Nanobody replacements against a DUF1980 domain-containing protein

The binder covers a mixed surface of this DUF1980 domain-containing protein: a helical face bearing tyrosines and an aspartate, a largely hydrophobic patch of strands and loops, and a glutamate-rich stretch.

Target sequence: MDSATAESNSVEEEEQSTEEQSALEGLDKNKKTIKVSDDNFYEWLDELYSNTSKYEGYQIQMKGFVYKDSTVMKKNEFALARMLMSCCVADLVPCGPLCTYDKAIDLKKDHWIIITGILHKGEYEGEVEPQIEIKSIKNAMKPKDEYIYPSGY

Starting nanobody: QVQLVESGGGLVQAGGSLRLSCAASGRIFIPPAMGWFRQAPGKEREIVGAIPGLSDSTYYADSVRGRVTISRDYAQNTVYLQMNSLKPEDTAVYYCAADRKGLSYIPVRESEYHYWGQGTQVTVSS

Folding the sequences together gives this model.
């Protein structure tokens, strides 16, 4: 943690990319770490998919539940997910980054955890995606605000 | 393997309406951006409209603005194209496309889309 950065408060927010987000909470560029909170899971998910290469090698900490689907995941994979709540649809959809973990088979589906891992630019069928190499896992309680919502408030 | 399947095409009279569906399946851990494109005989494929992964913001091409609406069912990974006040020049093969790049980003160029359906024919008779 260092001195205040001289970021412009009137950043040209929408000139181009999502990188103009001068206040995305939890980013430490000096330590190359990201700590995702319950309040900004969606914003970080969007940032990681939008700018995957920017965060290669960063250490990330996130809370979510273990989502597994053996029809599309290997035994050493799971997604660290939260449920998307849509105003137009009653059904919930799990969303979150793919994680690789040697002991993933021992993780219980739908169990809430906090992961710490290393971000990588991954690829699936030629499409870039963020993937997290798990370094450690802690059990966690379900947060009060467990859902994510489409943007556009 | 991500697959896109369009449905709902057919023959319709000028002034009529038609609703196309595009169902996505396969490894999808994040809602993809979805786009509708069309290709009339002898013409280049062109965008009709698009919707980002996690937003209700939509893009519509000028040629269809005010006559089409894109909506989304997140649980079924399905996007709809409602077309109203159809004209003979709307006759084309309509393609659904998808890409998982940015939840708020709307890809409008054909080259930005990684997955494509096989297309469904829409024919508007005068």
């Amino acid at each position: 943690m260092d001195s205040a950065t001289a970021e412009s408060n009137s950043v040209e927010e929408e000139e181009q990319s999502t990188e103009e987000q001068s206040a995305l909470e939890g980013l430490d560029k000096n330590k190359k770490t990201i700590k995702v909170s319950d309040d900004n899971f969606y914003e970080w998910l969007d940032e990681l998919y939008s700018n995957t290469s920017k965060y290669e090698g960063y250490q990330i900490q996130m809370k979510g539940f273990v989502y597994k689907d053996s029809t599309v995941m290997k035994k050493n994979e799971f997604a660290l997910a939260r449920m998307l709540m849509s105003c137009c649809v009653a059904d919930l959809v799990p969303c979150g980054p793919l994680c690789t973990y040697d002991k993933a088979i021992d993780l219980k589906k739908d169990h809430w955890i906090i992961i710490t891992g290393i971000l990588h630019k991954g690829e699936y069928e030629g499409e870039v995606e963020p993937q997290i190499e798990i370094k450690s896992i802690k059990n966690a309680m379900k947060p009060k605000d467990e859902y994510i919502y489409p943007s556009g408030y | 393997q991500v697959q896109l399947v369009e449905s709902g095409g057919g023959l319709v009279q000028a002034g009529g309406s038609l609703r196309l569906s595009c169902a996505a399946s396969g490894r999808i851990f994040i809602p993809p951006a979805m786009g509708w494109f069309r290709q009339a005989p002898g013409k280049e494929r062109e965008i009709v409209g698009a919707i980002p992964g996690l937003s209700d913001s939509t893009y519509y091409a000028d040629s269809v603005r005010g006559r089409v609406t894109i909506s989304r069912d997140y649980a079924q990974n399905t996007v709809y194209l409602q077309m109203n006040s159809l004209k003979p020049e709307d006759t084309a093969v309509y393609y659904c496309a998808a890409d998982r790049k940015g939840l708020s980003y709307i890809p409008v160029r054909e080259s930005e889309y990684h997955y494509w359906g096989q297309g469904t024919q829409v024919t508007v008779s005068s």

All structures and binding effects here are computed, not measured, and may be mistaken. Numbering is sequential along each chain and follows no antibody scheme. Replaced residues are always the binder's, and the partners they touch are the target's. The starting nanobody is the first lead.

1. Isoleucine 30 to tyrosine comes with serine 55 to threonine. Ile30 (CDR1) rests on target Leu45 and Tyr49; Ser55 (CDR2) grazes Ser151. With this pair, the binder's predicted hold loosens. Tyr30 finds no additional partners and Thr55 has no steady contact, so the added bulk seems unproductive.

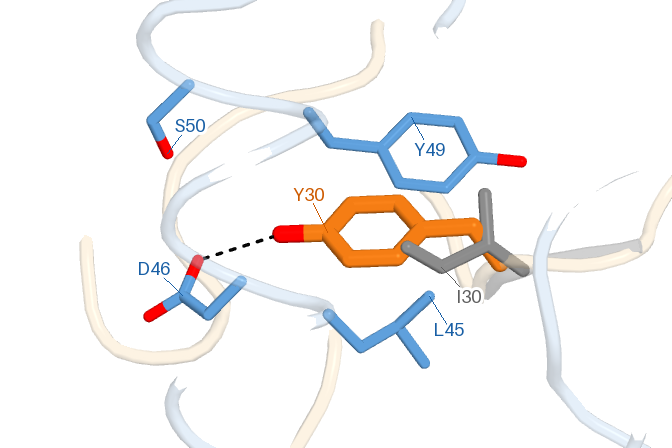
Isoleucine 30 to tyrosine near target Leu45 and Tyr49, with the old side chain gray, the new orange and target residues blue. The close-ups each come from a single predicted structure, whose polar contacts are dashed; the text goes by what most predictions agree on, which may be fewer bonds.

2. Glycine 26 to threonine alters a CDR1 residue that brushes target Val72. Assessed for binding, the mutant is predicted to be far weaker than the current lead. Thr26 only skims Glu125, and binder Gln1 and Val2 lose backbone hydrogen bonds. Glycine's flexibility may help seat this region.

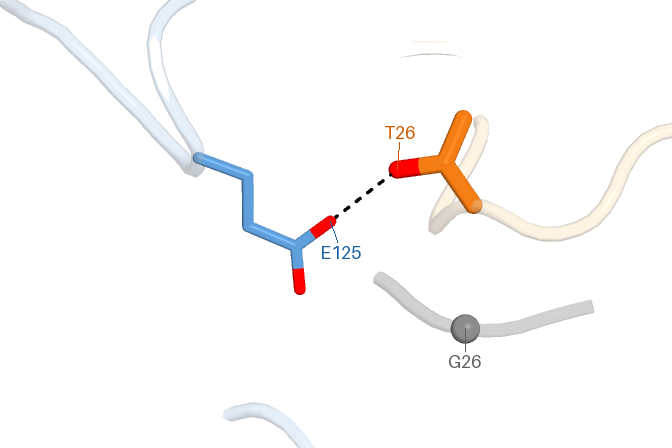
Glycine 26 to threonine beside target Glu125.

3. Phenylalanine 29 to leucine changes a CDR1 residue that lies against target Met73 and Leu98, with a backbone hydrogen bond to Gly96. Here, modelled binding gets better. Leu29 keeps those contacts and adds Tyr67 and Ala79, suggesting that a branched side chain fits this hydrophobic pocket better than a flat ring. This mutant becomes the current lead.

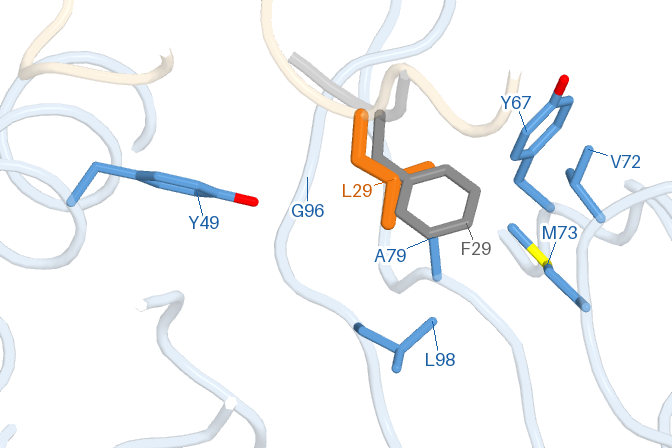
Phenylalanine 29 to leucine among target Tyr67, Met73, Ala79 and Leu98.

4. This mutant combines leucine 29 to phenylalanine, serine 57 to glycine, leucine 103 to histidine and tyrosine 115 to glutamate. Leu29 fills its pocket and Ser57 has no steady partner. In CDR3, Leu103 touches target Tyr42, Leu45 and Asp46, and Tyr115 hydrogen-bonds to Glu127. The computed hold loosens sharply. Phe29 loses Tyr67, His103 retains only Asp46, and Glu115 sits near Glu127, where charge repulsion probably contributes.

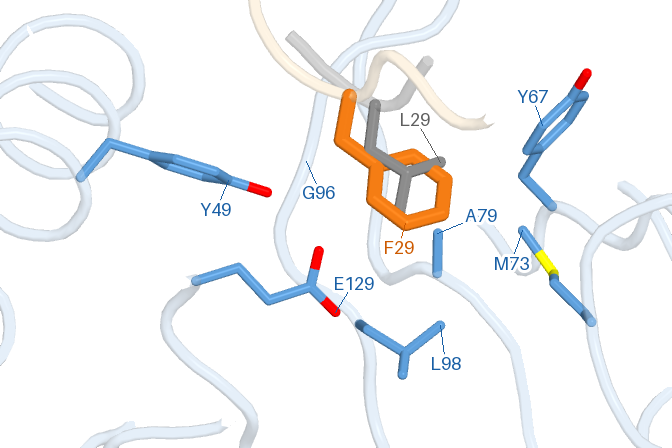
Leucine 29 to phenylalanine among target Tyr67, Met73 and Leu98.

5. Isoleucine 28 to leucine accompanies isoleucine 30 to valine. Ile28 grazes target Pro94; Ile30 meets Leu45 and Tyr49. The mutant is predicted to bind more strongly than the current lead, and succeeds it. Leu28 brushes Tyr49, Val30 keeps both partners, and binder Arg100 now reaches Tyr49. The loop may settle better, though neither replacement is isolated.

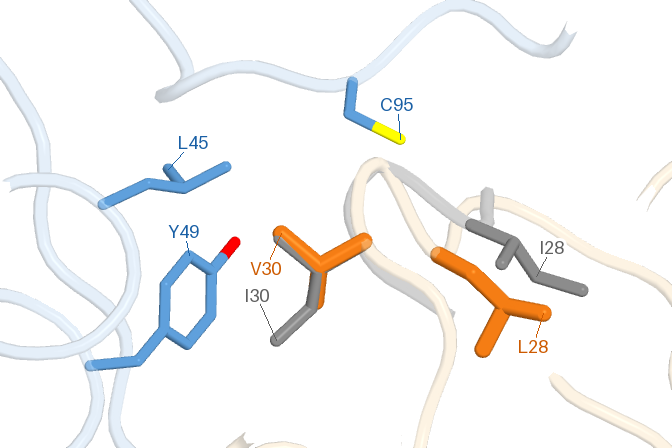
Isoleucine 28 to leucine and isoleucine 30 to valine near target Leu45 and Tyr49.

6. Valine 30 to isoleucine joins glycine 102 to serine, leucine 103 to glycine and histidine 114 to alanine. Val30, Gly102 and Leu103 contact the target's helical face, while His114 (CDR3) spans Glu125 to Glu127. When it comes to this set, predicted binding gets much worse. Ile30 keeps its partners, but hydrogen bonds to Ser50, Asp46 and Glu125 disappear, plausibly loosening CDR3 on both surfaces.

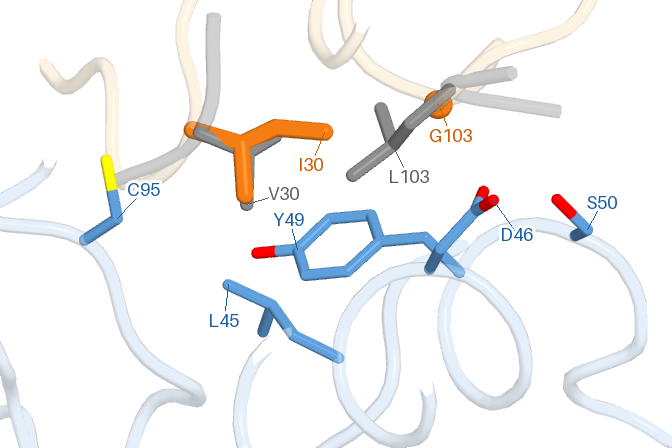
Valine 30 to isoleucine and leucine 103 to glycine near target Leu45, Asp46 and Tyr49.

7. The replacements are arginine 27 to tyrosine, valine 30 to isoleucine, serine 55 to arginine and arginine 100 to glycine. Arg27 (CDR1) and Arg100 (CDR3) both form salt bridges with target Glu129; Val30 touches the helical face and Ser55 grazes Ser151. The modelled hold loosens greatly, and no reliable binding arrangement emerges. Removing two positive charges from beside the acidic stretch is a likely cause.

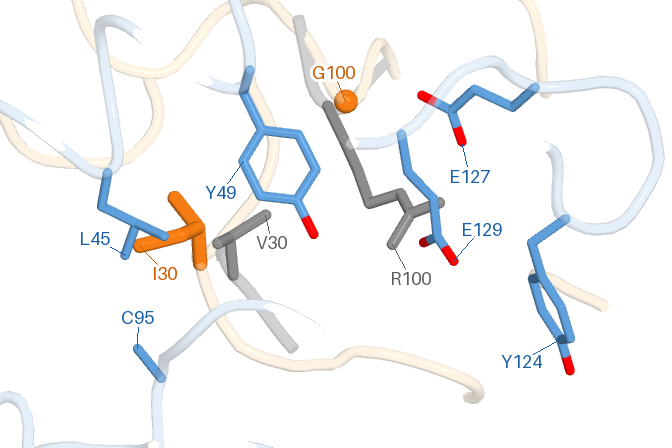
Arginine 100 to glycine and valine 30 to isoleucine, overlaid on the earlier design's pose, near target Tyr49, Glu127 and Glu129.

8. Glycine 26 to glutamine is paired with leucine 103 to serine. Gly26 skims target Val72, and Leu103 lies against Asp46. This mutant is expected to bind far less strongly than the current lead. Gln26 finds no steady partner, and Ser103 hydrogen-bonds to Asp46. Lost flexibility at 26 and lost hydrophobic bulk at 103 could both matter.

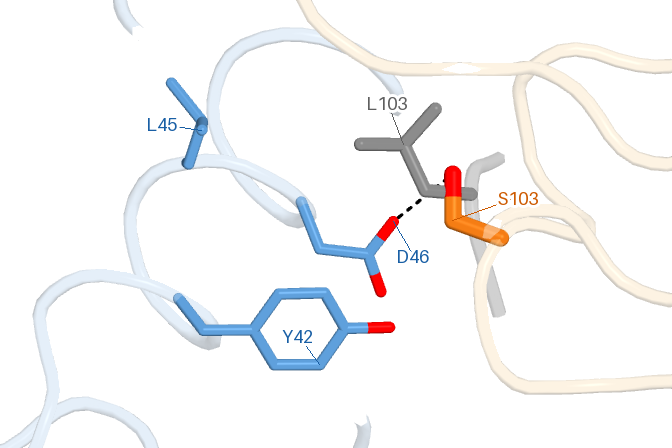
Leucine 103 to serine beside target Tyr42, Leu45 and Asp46.

9. Serine 57 to alanine changes a CDR2 residue with no lasting target contact. Predicted binding stays about where it was. Ala57 also lacks a partner, which probably explains the indifference, and the current lead keeps serine.

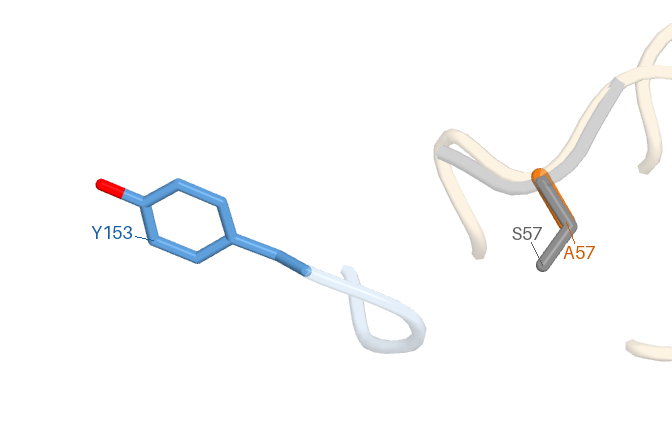
Serine 57 to alanine with target Tyr153.

10. Leucine 103 to phenylalanine enlarges the side chain resting on target Asp46. With this replacement, the computed hold is essentially unchanged. Phe103 adds Tyr42 and Leu45, but binder Ser104 loses its hydrogen bond to Asp46, so gains and losses may cancel. Leucine stays.

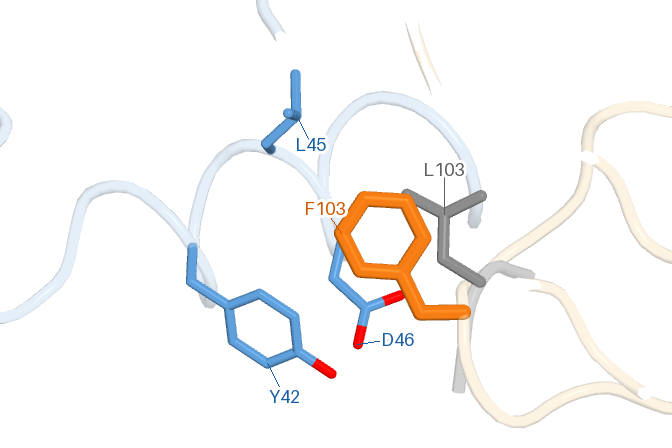
Leucine 103 to phenylalanine beside target Tyr42, Leu45 and Asp46.

11. This mutant carries valine 30 to proline, serine 57 to arginine, arginine 100 to lysine and serine 104 to glutamate. Val30 touches target Leu45 and Tyr49, Ser57 is free, Arg100 bridges Glu127 and Glu129, and Ser104 hydrogen-bonds to Asp46. Its predicted binding is weaker than the current lead's. Arg57 reaches Tyr153 and Glu104 bonds to Tyr42 and Ser151, but Lys100 keeps only the Glu129 salt bridge. Binder Leu29 loses its bond to Gly96, perhaps because proline distorts the loop.

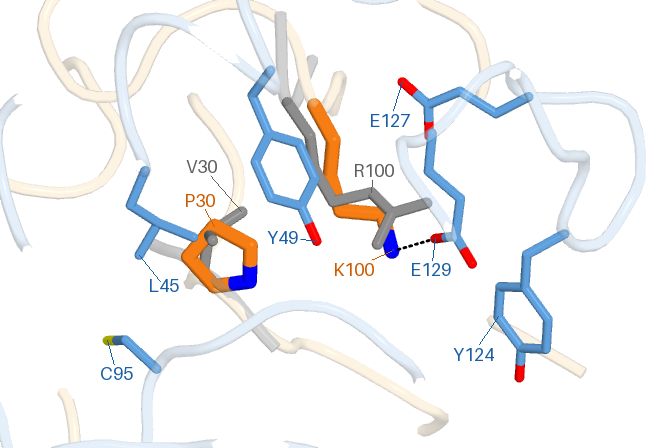
Arginine 100 to lysine and valine 30 to proline near target Tyr49, Glu127 and Glu129.

12. Valine 30 to isoleucine comes with leucine 54 to phenylalanine, aspartate 56 to glycine and arginine 100 to tyrosine. In CDR2, Leu54 touches target Leu84, and both it and Asp56 bond to the Ser151 backbone; Val30 and Arg100 sit as before. For this combination, modelled binding gets better, giving a new lead. Phe54 spreads across Tyr42, Leu84, Met85, Ser86 and Pro150, while Gly56 loses contact and Tyr100 retains only a backbone bond to Glu127. The broader packing may outweigh the lost salt bridges, though the four effects cannot be separated.

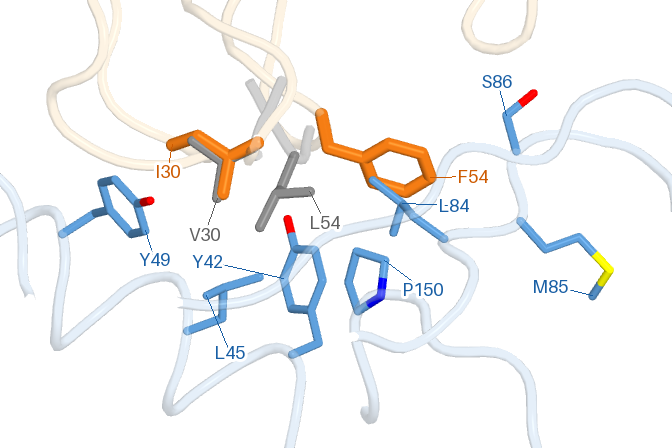
Leucine 54 to phenylalanine and valine 30 to isoleucine among target Tyr42, Tyr49, Leu84 and Pro150.

13. Arginine 27 to glutamine joins phenylalanine 54 to leucine, glycine 102 to leucine and leucine 103 to phenylalanine. Arg27 pairs with target Glu129, Phe54 covers the Leu84 patch, and Gly102 and Leu103 adjoin the helical face. The predicted hold loosens drastically. The binder cannot be placed with confidence, so the missing salt bridge is only one suspect.

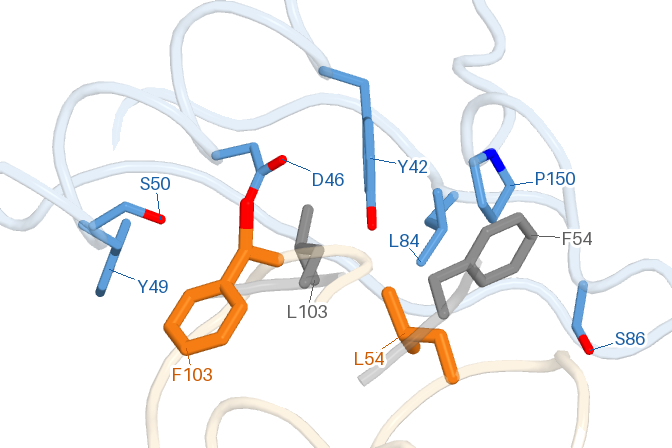
Phenylalanine 54 to leucine and leucine 103 to phenylalanine near target Tyr42, Asp46 and Leu84.

14. Arginine 27 to phenylalanine accompanies serine 55 to arginine. Arg27 pairs with target Glu129, and Ser55 now hydrogen-bonds to Tyr42 and touches Pro150. The mutant is computed to bind far less strongly than the current lead, with no dependable placement. Lost charge at 27 or crowding at 55 could be responsible.

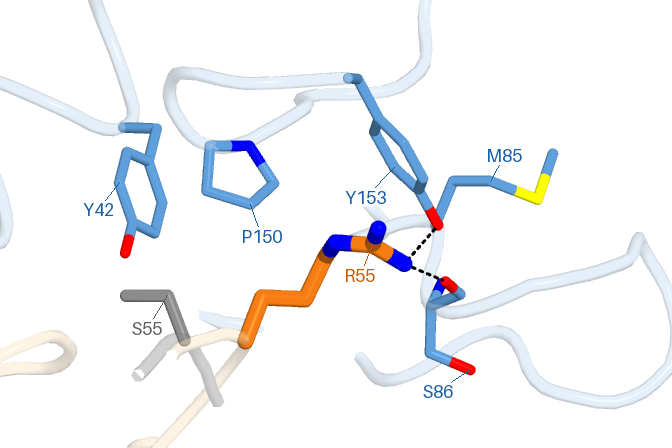
Serine 55 to arginine near target Tyr42 and Pro150.

15. Glycine 102 to lysine is paired with tyrosine 115 to methionine. Gly102 skims the target's helical face, and Tyr115 now hydrogen-bonds to Glu125. With these two, predicted binding gets much worse. Lys102 rests on Ser50 and Met115 on Glu127, while binder Val2 and Tyr100 lose backbone bonds. A weakened hydrogen-bond network along the acidic stretch may explain it.

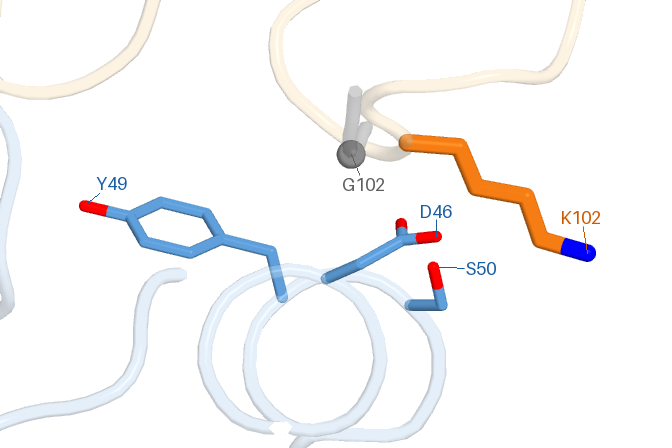
Glycine 102 to lysine beside target Asp46, Tyr49 and Ser50.

16. Phenylalanine 54 to leucine comes with histidine 114 to tyrosine. Phe54 covers the target's Leu84 patch, and His114 spans Glu125 to Glu127. The modelled hold loosens. Tyr114 preserves histidine's contacts, whereas Leu54 gives up Met85 and Ser86 while regaining a bond to Ser151. Reduced packing at 54 seems the likelier cause.

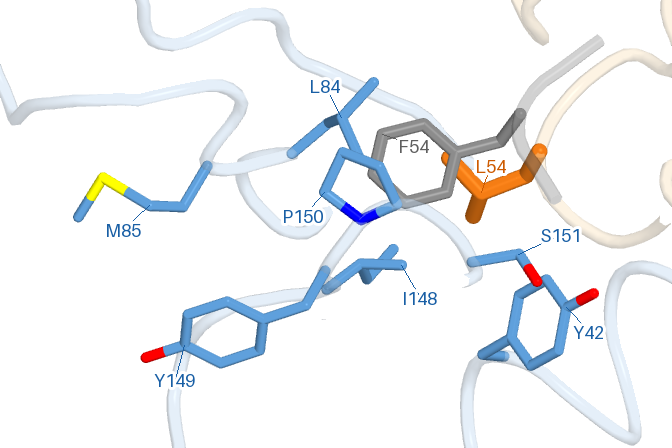
Phenylalanine 54 to leucine among target Tyr42, Leu84, Met85 and Pro150.

17. Arginine 27 to glutamate reverses the charge of a residue that lies along target Val72, Met73, Leu98 and Tyr124 and pairs with Glu129. The mutant is predicted to bind far more weakly than the current lead. No trustworthy complex results, consistent with a salt bridge turning into repulsion.

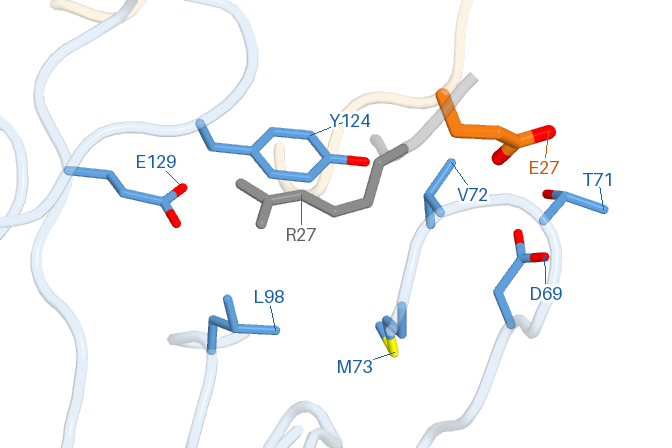
Arginine 27 to glutamate near target Val72, Tyr124 and Glu129.

18. Leucine 29 to phenylalanine joins phenylalanine 54 to tyrosine. Leu29 now contacts target Gly96 and Leu98; Phe54 occupies the Leu84 patch. Here, computed binding gets much worse. Phe29 adds Met73 and Tyr54 hydrogen-bonds to the Met85 backbone, while binder Ser55 loses its bond to Tyr42. These contacts do not readily explain so large a drop.

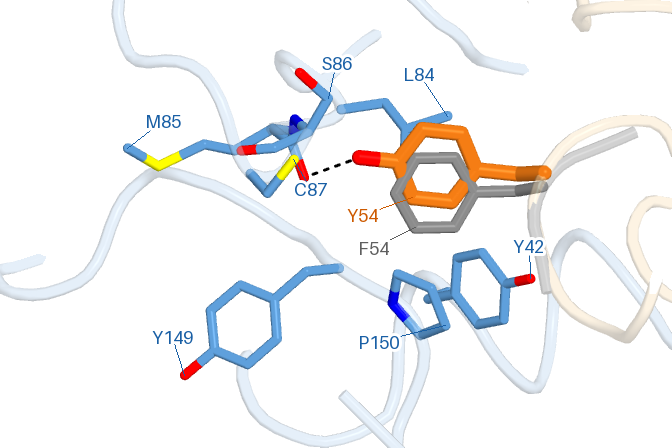
Phenylalanine 54 to tyrosine among target Tyr42, Met85 and Pro150.

The best design is mutant 12, predicted to bind far better than the start. It carries isoleucine 28 to leucine, phenylalanine 29 to leucine, leucine 54 to phenylalanine, aspartate 56 to glycine and arginine 100 to tyrosine, with position 30 back at isoleucine.

Final sequence: QVQLVESGGGLVQAGGSLRLSCAASGRLLIPPAMGWFRQAPGKEREIVGAIPGFSGSTYYADSVRGRVTISRDYAQNTVYLQMNSLKPEDTAVYYCAADYKGLSYIPVRESEYHYWGQGTQVTVSS

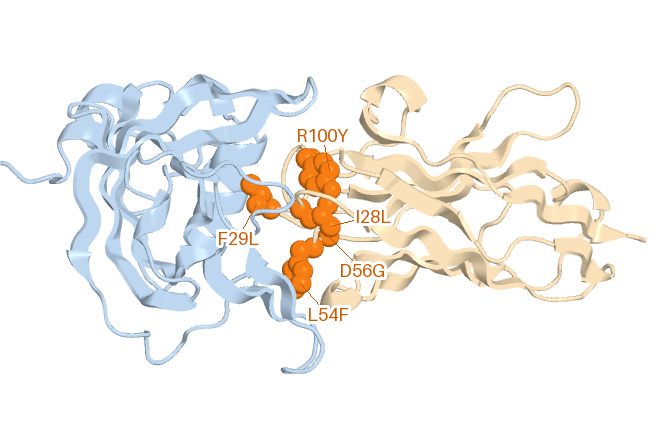
The final complex, with the target pale blue, the binder pale orange and side chains that differ from the start as orange spheres.

For this target, the predictions favor arginine at binder position 27, where a long side chain can cross hydrophobic residues and pair with target Glu129. Every mutant lacking it loses a reliable placement, although only glutamate is tested alone. They prefer leucine to phenylalanine at 29, and favor isoleucine or valine at 30 and leucine or phenylalanine at 103 against the helical face. Phenylalanine appears to suit 54, on evidence from combined replacements. Along the acidic stretch, binder His114 and Tyr115 supply hydrogen bonds, while a positive charge at 100 appears dispensable. The predictions argue against replacing Gly26 and, more tentatively, against enlarging Gly102, putting small or polar residues at 103, or placing an acid at 115 beside the target's glutamates.